An antibody Fv against the interleukin-27 receptor alpha subunit

The binder covered a surface made mostly of β-strands on a fibronectin type-III domain of human interleukin-27 receptor subunit alpha. Tryptophan, valine and leucine side chains lay there among charged residues, alongside loops and a short helical stretch. The structures and the changes in binding all came from computation, not experiment.

Target: APRSVAVSSIAGSTELLVTWQPGPGEPLEHVVDWARDGDPLEKLNWVRLPPGNLSALLPGNFTVGVPYRITVTAVSASGLASASSVWGFREELAPL

Starting Fv: VH: QVQLVQSGAEVKKPGSSVKVSCKASGGTLDYYTISWVRQAPGQGLEYLGEVTPFYGYENYNKKFKGRVTITADKSTSTAYMELSSLRSEDTAVYYCARQDSIDYDGGGYIDYWGQGTMVTVSS VL: DVVMTQSPLSLPVTLGQPASISCRSSQSLLHRLELSAINWFQQRPGQSPRRLIYKISNRASGVPDRFSGSGSGTDFTLKISRVEAEDVGVYYCMQELLRPYTFGQGTKLEIK

In silico complex, binder last:
Amino acid sequence: APRSVAVSSIAGSTELLVTWQPGPGEPLEHVVDWARDGDPLEKLNWVRLPPGNLSALLPGNFTVGVPYRITVTAVSASGLASASSVWGFREELAPL
Amino acid sequence: QVQLVQSGAEVKKPGSSVKVSCKASGGTLDYYTISWVRQAPGQGLEYLGEVTPFYGYENYNKKFKGRVTITADKSTSTAYMELSSLRSEDTAVYYCARQDSIDYDGGGYIDYWGQGTMVTVSS
Amino acid sequence: DVVMTQSPLSLPVTLGQPASISCRSSQSLLHRLELSAINWFQQRPGQSPRRLIYKISNRASGVPDRFSGSGSGTDFTLKISRVEAEDVGVYYCMQELLRPYTFGQGTKLEIK
């Protein structure tokens, strides 16, 4: 499974940055999916990434303060998948 | 409004290559997945592969054994599909499509499809 | 490869009556990633395909609510509650879970 999955807000952006570290094995791709807390699984959004990518900028209009369930899945050539999930939030990054 | 405009029909001999272009107007290709699908005359749809330029993602149907190459040029908003070592069985209409995997506003996915490019392979 | 099998392949329907198209996959598509895997496309005569349904049951933008999708596991269904003249065309299911992505054979809907 992908390790150390983390979610970051970006100042001036409605997008979220997801980062991770590689798990064991040699995947064909990583898939990052997300949905708001409480949304049905049919509403998942997702993007596919090359196996060497360890980050993804999620091109969404994330709502400040709403929890999103974010999952990074490593998919092998045989179709075997292993995943790690975290909660992520968009935070309004205020100037000081 | 986004439109995908493909290059014109081609007549090719067996063993040659064809490169079909797909230009987006009124929008970008960057975040989106660009897929290529073909349809032989009177037949169903067959998936060739896709790219997602922003992430550098590529996925090809192994049936074509490396004969298909899909590329995109961000500066011209144009995707390309090249099919090499053409055979008579490759005679088909080739479609490009910009597909969503993200539902921004809860209004659903929006797809845009090119008009199709007829490629005829004959001796 | 995942084989998608549609039935019927030809579907004559009287205007105003319901229509139903079945699609069966050669593998179960219930895994987390599989819930995003099933799409339905419509191809009107002489036109490019257009997505109707994504993620088994979600209507694409601009698709009338007389179209609905359902299913789980290996069995999926597209329904049209009342067929209109503009619904003539060929309908394809598609899985995008495992490479290569595959379409069903198509179901030709005609008005009788």

Binder residues carry HC or LC for the heavy or light chain, unprefixed residues are the target's, and numbering is sequential along each chain. Every variant was built on and compared with the incumbent, the best design up to that point.

HC Ser101Leu, in CDR-H3, scored far below the starting design. The serine had rested against Trp46 and hydrogen-bonded to its backbone. Leucine may have crowded this close approach to the strand, but the variant could not be placed reliably enough to tell.

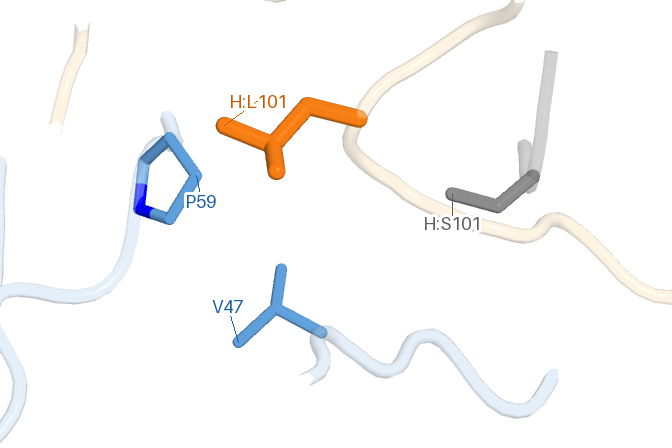
HC Ser101Leu near Val47 and Pro59, with the old binder laid onto the new pose (old side chain gray, new orange, target blue). These views use one predicted model apiece and draw its polar contacts as dashes; the text follows the consensus of the predictions, so the two can differ.

HC Tyr55Trp, in CDR-H2, brought a large predicted loss. The tyrosine had lain against Val47, Leu49 and Ala56 while hydrogen-bonding to the Leu57 backbone. No dependable pose emerged, though a larger indole would plausibly struggle to reproduce that combination.

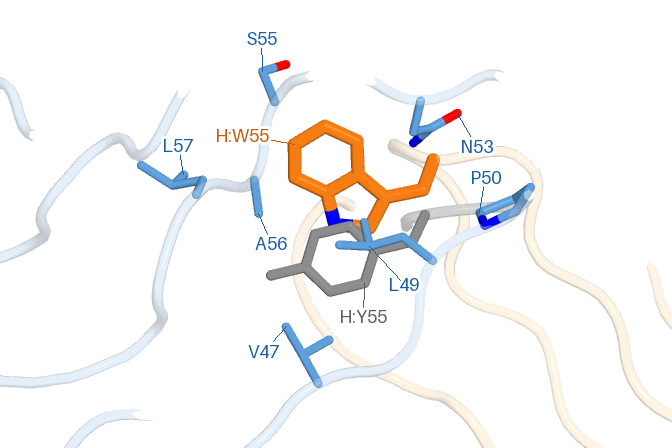
HC Tyr55Trp beside Val47, Leu49, Ala56 and Leu57.

With HC Tyr57Phe, in the same loop, the modelled interaction got much weaker. The tyrosine had packed against Glu29, Arg48, Leu49 and Pro50 and hydrogen-bonded to Glu29. The new arrangement was uncertain, but phenylalanine lacks only the hydroxyl, which suggests that this polar group mattered.

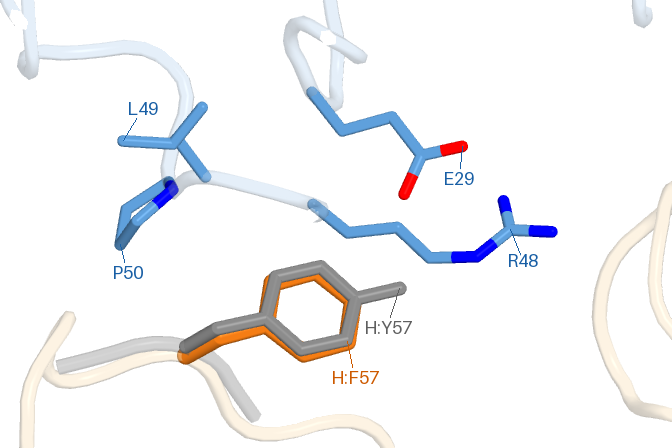
HC Tyr57Phe with Glu29, Arg48, Leu49 and Pro50.

HC Tyr57Trp sharply reduced predicted binding and left the pose unresolved. Tryptophan can donate a hydrogen bond, but from a different position on a bulkier ring, so it probably could not both reach Glu29 and fit against Arg48 through Pro50.

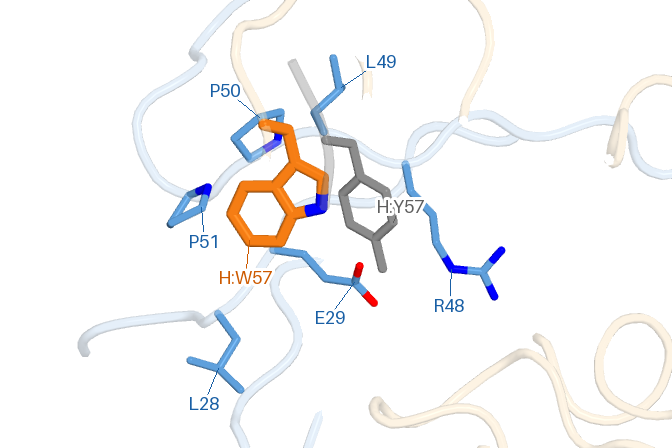
HC Tyr57Trp near Glu29 and the stretch from Arg48 to Pro51.

HC Ser101Ile/HC Ile102Val/LC Leu97Phe scored above the start and became the incumbent. In CDR-H3, the new isoleucine gave up serine's hydrogen bonds and only grazed Asn45, Trp46 and Val47, while the valine retained the packing against Trp34, Asn45 and Pro59. In CDR-L3, phenylalanine just reached Arg48, where leucine had made no lasting contact. Elsewhere, LC Arg32 settled against Leu41 and Leu44, and LC Lys55 gained a hydrogen bond to Asn45 as HC Asp103 lost one. No single substitution could be credited, but the serine's bonds were evidently dispensable in this setting.

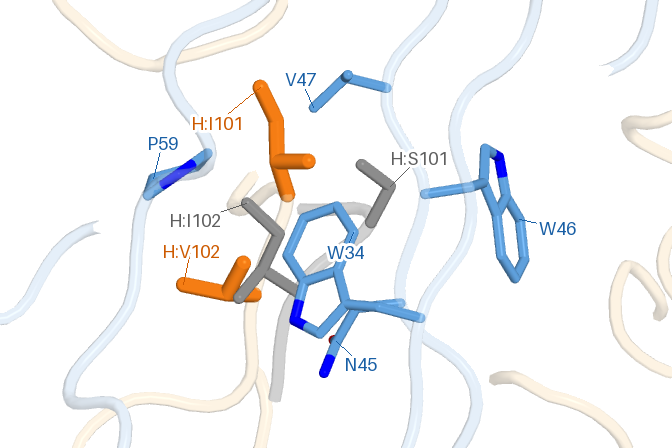
HC Ser101Ile and HC Ile102Val with Trp34, Asn45, Trp46, Val47 and Pro59.

HC Val102Met/LC Leu33Lys/LC Lys55Asn fell far below the new incumbent. In CDR-L1, the leucine had covered Val31, Asp33 and Trp46, and in CDR-L2 the lysine had hydrogen-bonded to Asn45 and the Leu44 backbone. Charge on a largely hydrophobic patch, asparagine's shorter reach or methionine's length beside Trp34 could each have hurt, and no trustworthy structure distinguished them.

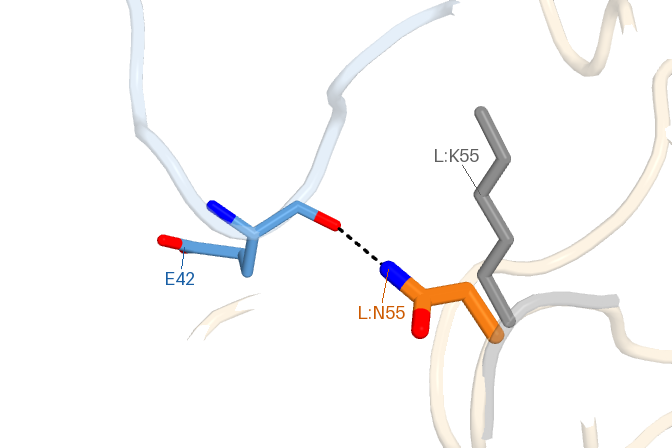
LC Lys55Asn near Glu42, with the old binder superposed on the new pose.

LC Asn58Phe, in CDR-L2, left predicted binding essentially unchanged and was not kept. A hydrogen bond to the Glu42 backbone gave way to ring packing against Glu42 and Lys43, perhaps an even trade, although contacts also shifted elsewhere.

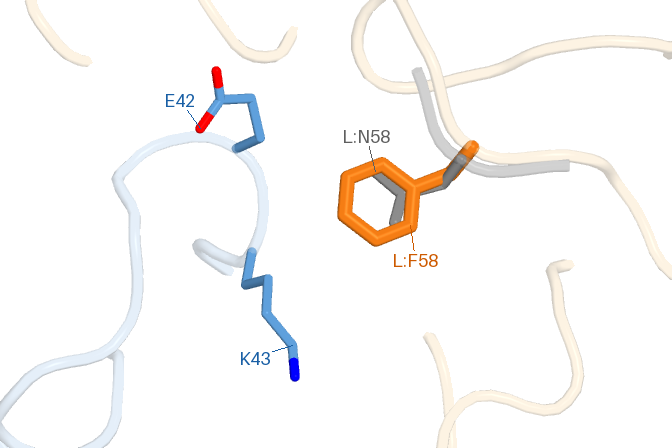
LC Asn58Phe beside Glu42 and Lys43.

HC Tyr31Ile/HC Tyr55Met/LC Ala37Val weakened the modelled interaction. Methionine preserved the packing against Val47 and Leu49 but not the hydrogen bond to the Leu57 backbone, and neighbouring HC Phe54 moved from Leu57 to Pro59. The CDR-H1 isoleucine lost tyrosine's glancing contacts, while the CDR-L1 valine met Trp46 as alanine had. The missing hydrogen bond was a plausible cause, though not an isolated one.

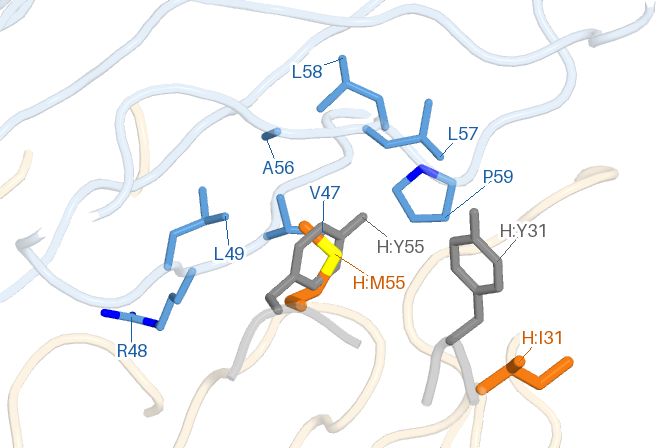
HC Tyr55Met and HC Tyr31Ile with Val47, Leu49, Leu57 and Pro59.

HC Phe54Val, in CDR-H2, produced a large predicted loss. The ring had leaned on Leu57, and valine may have been too short to replace it, although the variant's placement was unreliable.

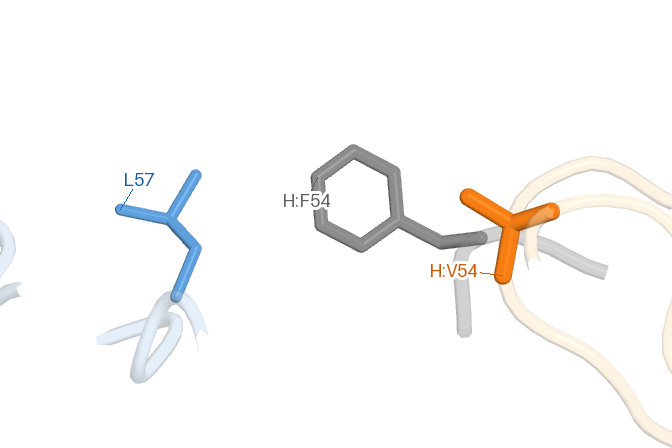
HC Phe54Val beside Leu57.

For LC Arg32Val/LC Ser57Asn/LC Glu96Asp, predicted binding was greatly reduced. The CDR-L1 arginine had lain along Leu41 and Leu44, the CDR-L2 serine had brushed Glu42, and the CDR-L3 glutamate had bonded to Arg48 through its backbone. Losing the arginine's length and charge was the most drastic chemical change, but with three substitutions and no settled pose the cause stayed open.

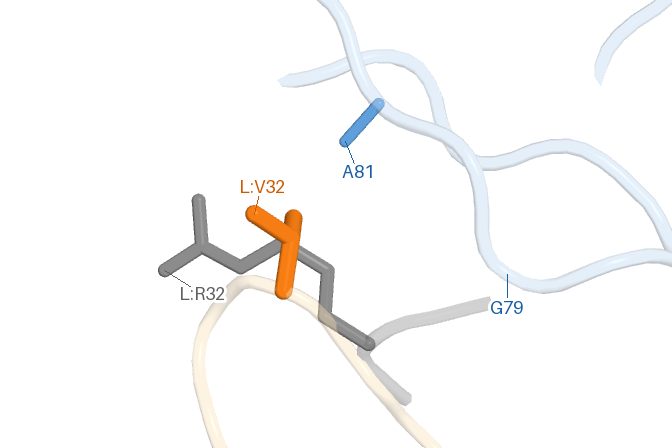
LC Arg32Val near Gly79 and Ala81, with the old binder overlaid on the new pose.

LC Ile56Leu, in CDR-L2, gave a slight predicted gain and was carried forward. Isoleucine had only skimmed Glu42, whereas leucine packed against it, possibly because branching farther from the backbone suited the helical surface. HC Tyr104 also picked up Gly60, while LC Lys55 drew away from Glu42 and LC Arg32 from Leu41.

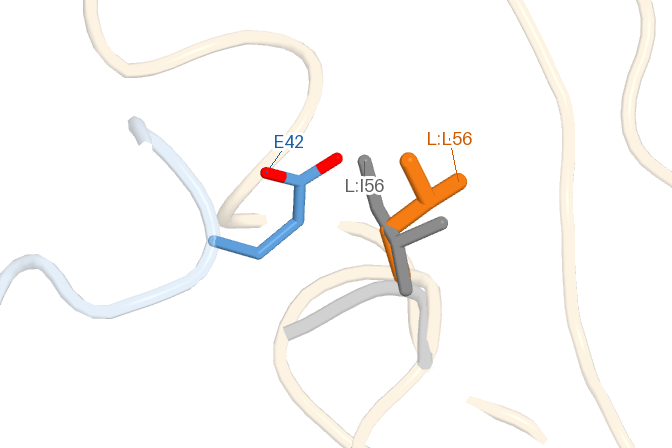
LC Ile56Leu next to Glu42.

HC Tyr104Met/LC Lys55Phe/LC Tyr101Asp scored about level with the incumbent, which stayed. In CDR-H3, methionine exchanged tyrosine's contacts with Pro59 and Gly60 for Trp34, Ala35, Phe62 and Tyr68, while HC Val102 lost its packing. Phenylalanine lacked lysine's hydrogen bonds but lay against Glu42, Leu44 and Trp46, and the CDR-L3 aspartate lost tyrosine's bond to Arg48. Gains and losses may have cancelled.

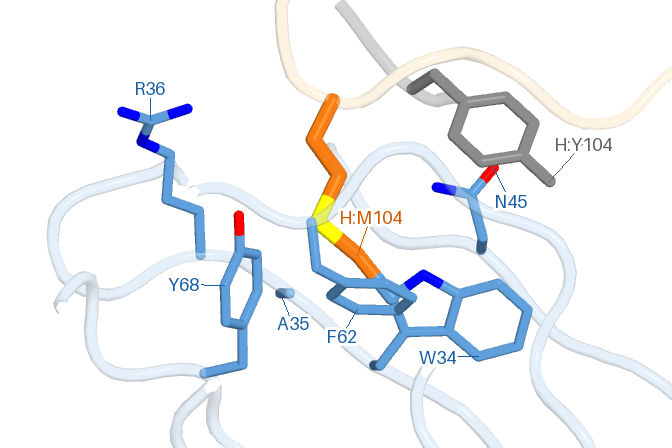
HC Tyr104Met with Trp34, Ala35, Phe62 and Tyr68, the old binder laid onto the new pose.

LC Asn58Ile reduced predicted binding. Isoleucine touched Glu42 but gave up the hydrogen bond to its backbone, and LC Leu56 lost its hold on that residue. Unlike phenylalanine, it did not pack against Lys43, so it may have offered too little in return.

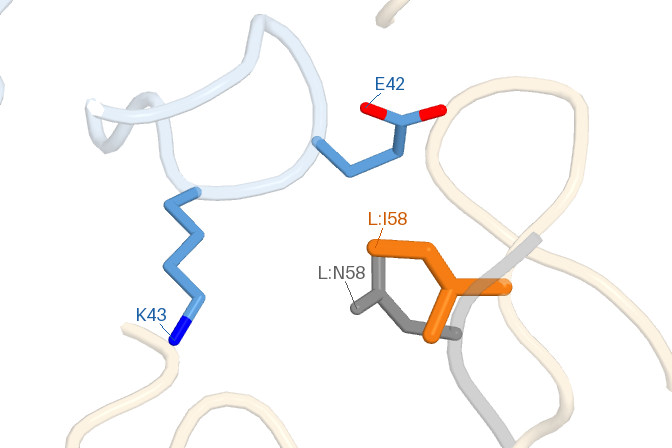
LC Asn58Ile beside Glu42 and Lys43.

LC Tyr101Arg, in CDR-L3, improved predicted binding and became the incumbent. The tyrosine had hydrogen-bonded to Arg48, yet arginine made no persistent target contact, so its own contacts did not explain the result. The effect may have been indirect: HC Tyr57 gained a hydrogen bond to Arg48, LC Ala37 met Trp46, and LC Asn58 replaced LC Leu56 in packing against Glu42.

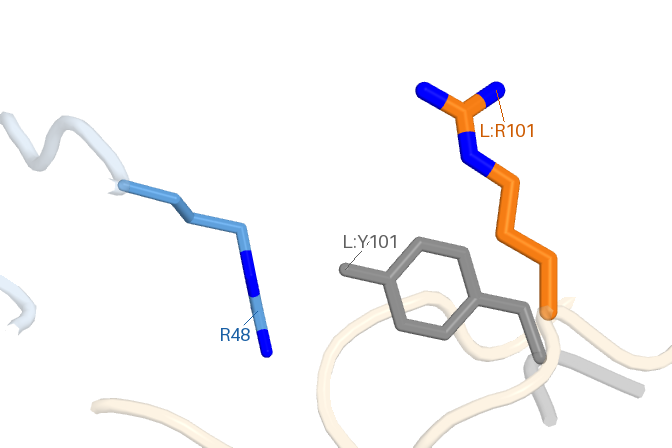
LC Tyr101Arg near Arg48.

HC Ile101Trp/LC Asn58His/LC Phe97His made the modelled interaction much weaker. In the incumbent, the isoleucine had sat against Val47, the asparagine had held Glu42, and the phenylalanine had packed against Arg48 and Leu80. Tryptophan may have been too bulky, or histidine a poor replacement at either site, but the pose was too uncertain to say.

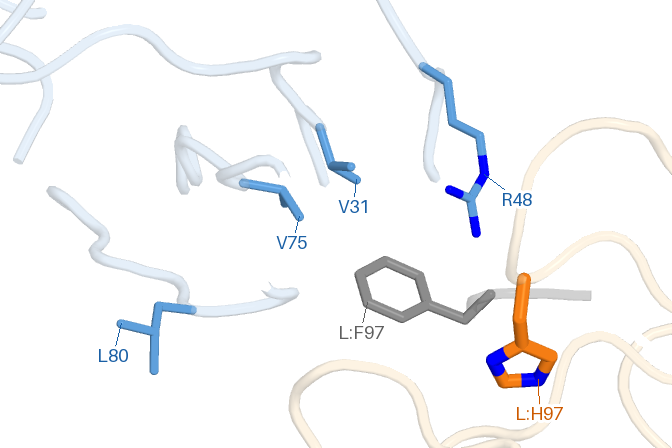
LC Phe97His with Val31, Arg48, Val75 and Leu80.

The best design overall carried HC Ser101Ile/HC Ile102Val/LC Ile56Leu/LC Leu97Phe/LC Tyr101Arg. It scored far above the start, and its interface was predicted with confidence.

Final Fv: VH: QVQLVQSGAEVKKPGSSVKVSCKASGGTLDYYTISWVRQAPGQGLEYLGEVTPFYGYENYNKKFKGRVTITADKSTSTAYMELSSLRSEDTAVYYCARQDIVDYDGGGYIDYWGQGTMVTVSS VL: DVVMTQSPLSLPVTLGQPASISCRSSQSLLHRLELSAINWFQQRPGQSPRRLIYKLSNRASGVPDRFSGSGSGTDFTLKISRVEAEDVGVYYCMQEFLRPRTFGQGTKLEIK

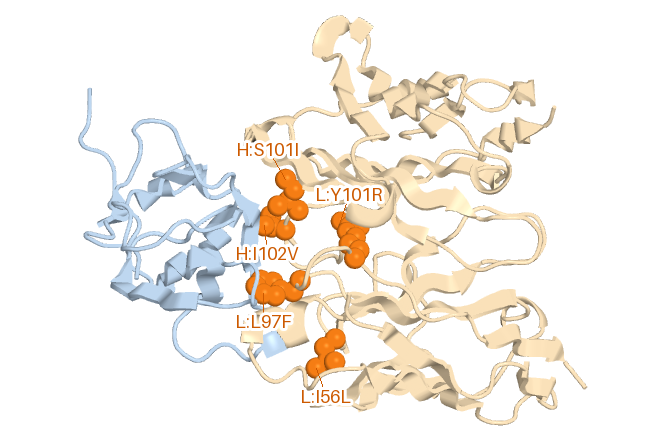
The final complex, with the target pale blue, the binder pale orange and side chains that differ from the start as orange spheres.

Against this target, the predictions favored an aromatic CDR-H2: HC Phe54 on Leu57, HC Tyr55 over Val47 and Leu49 with a bond to the Leu57 backbone, and HC Tyr57 bonded to Glu29 and Arg48. Every variant that altered these scored lower. They also favored, as a set, β-branched hydrophobic residues at HC 101 and 102, against Val47, Trp34 and Pro59, and phenylalanine at LC 97, against Arg48 and Leu80.

On the light chain, the preferred design kept LC Arg32 paired with Asp33, LC Leu33 on Val31 and Trp46, and LC Lys55 bonded to Leu44 and Asn45, though none was tested alone. LC 58 accepted asparagine or phenylalanine better than isoleucine, leucine was marginally preferred at LC 56, and arginine outscored tyrosine at LC 101. The predictions argued against shrinking HC Phe54 to valine, removing the HC Tyr57 hydroxyl, enlarging HC Tyr55 or HC Tyr57 to tryptophan, and placing leucine at HC 101.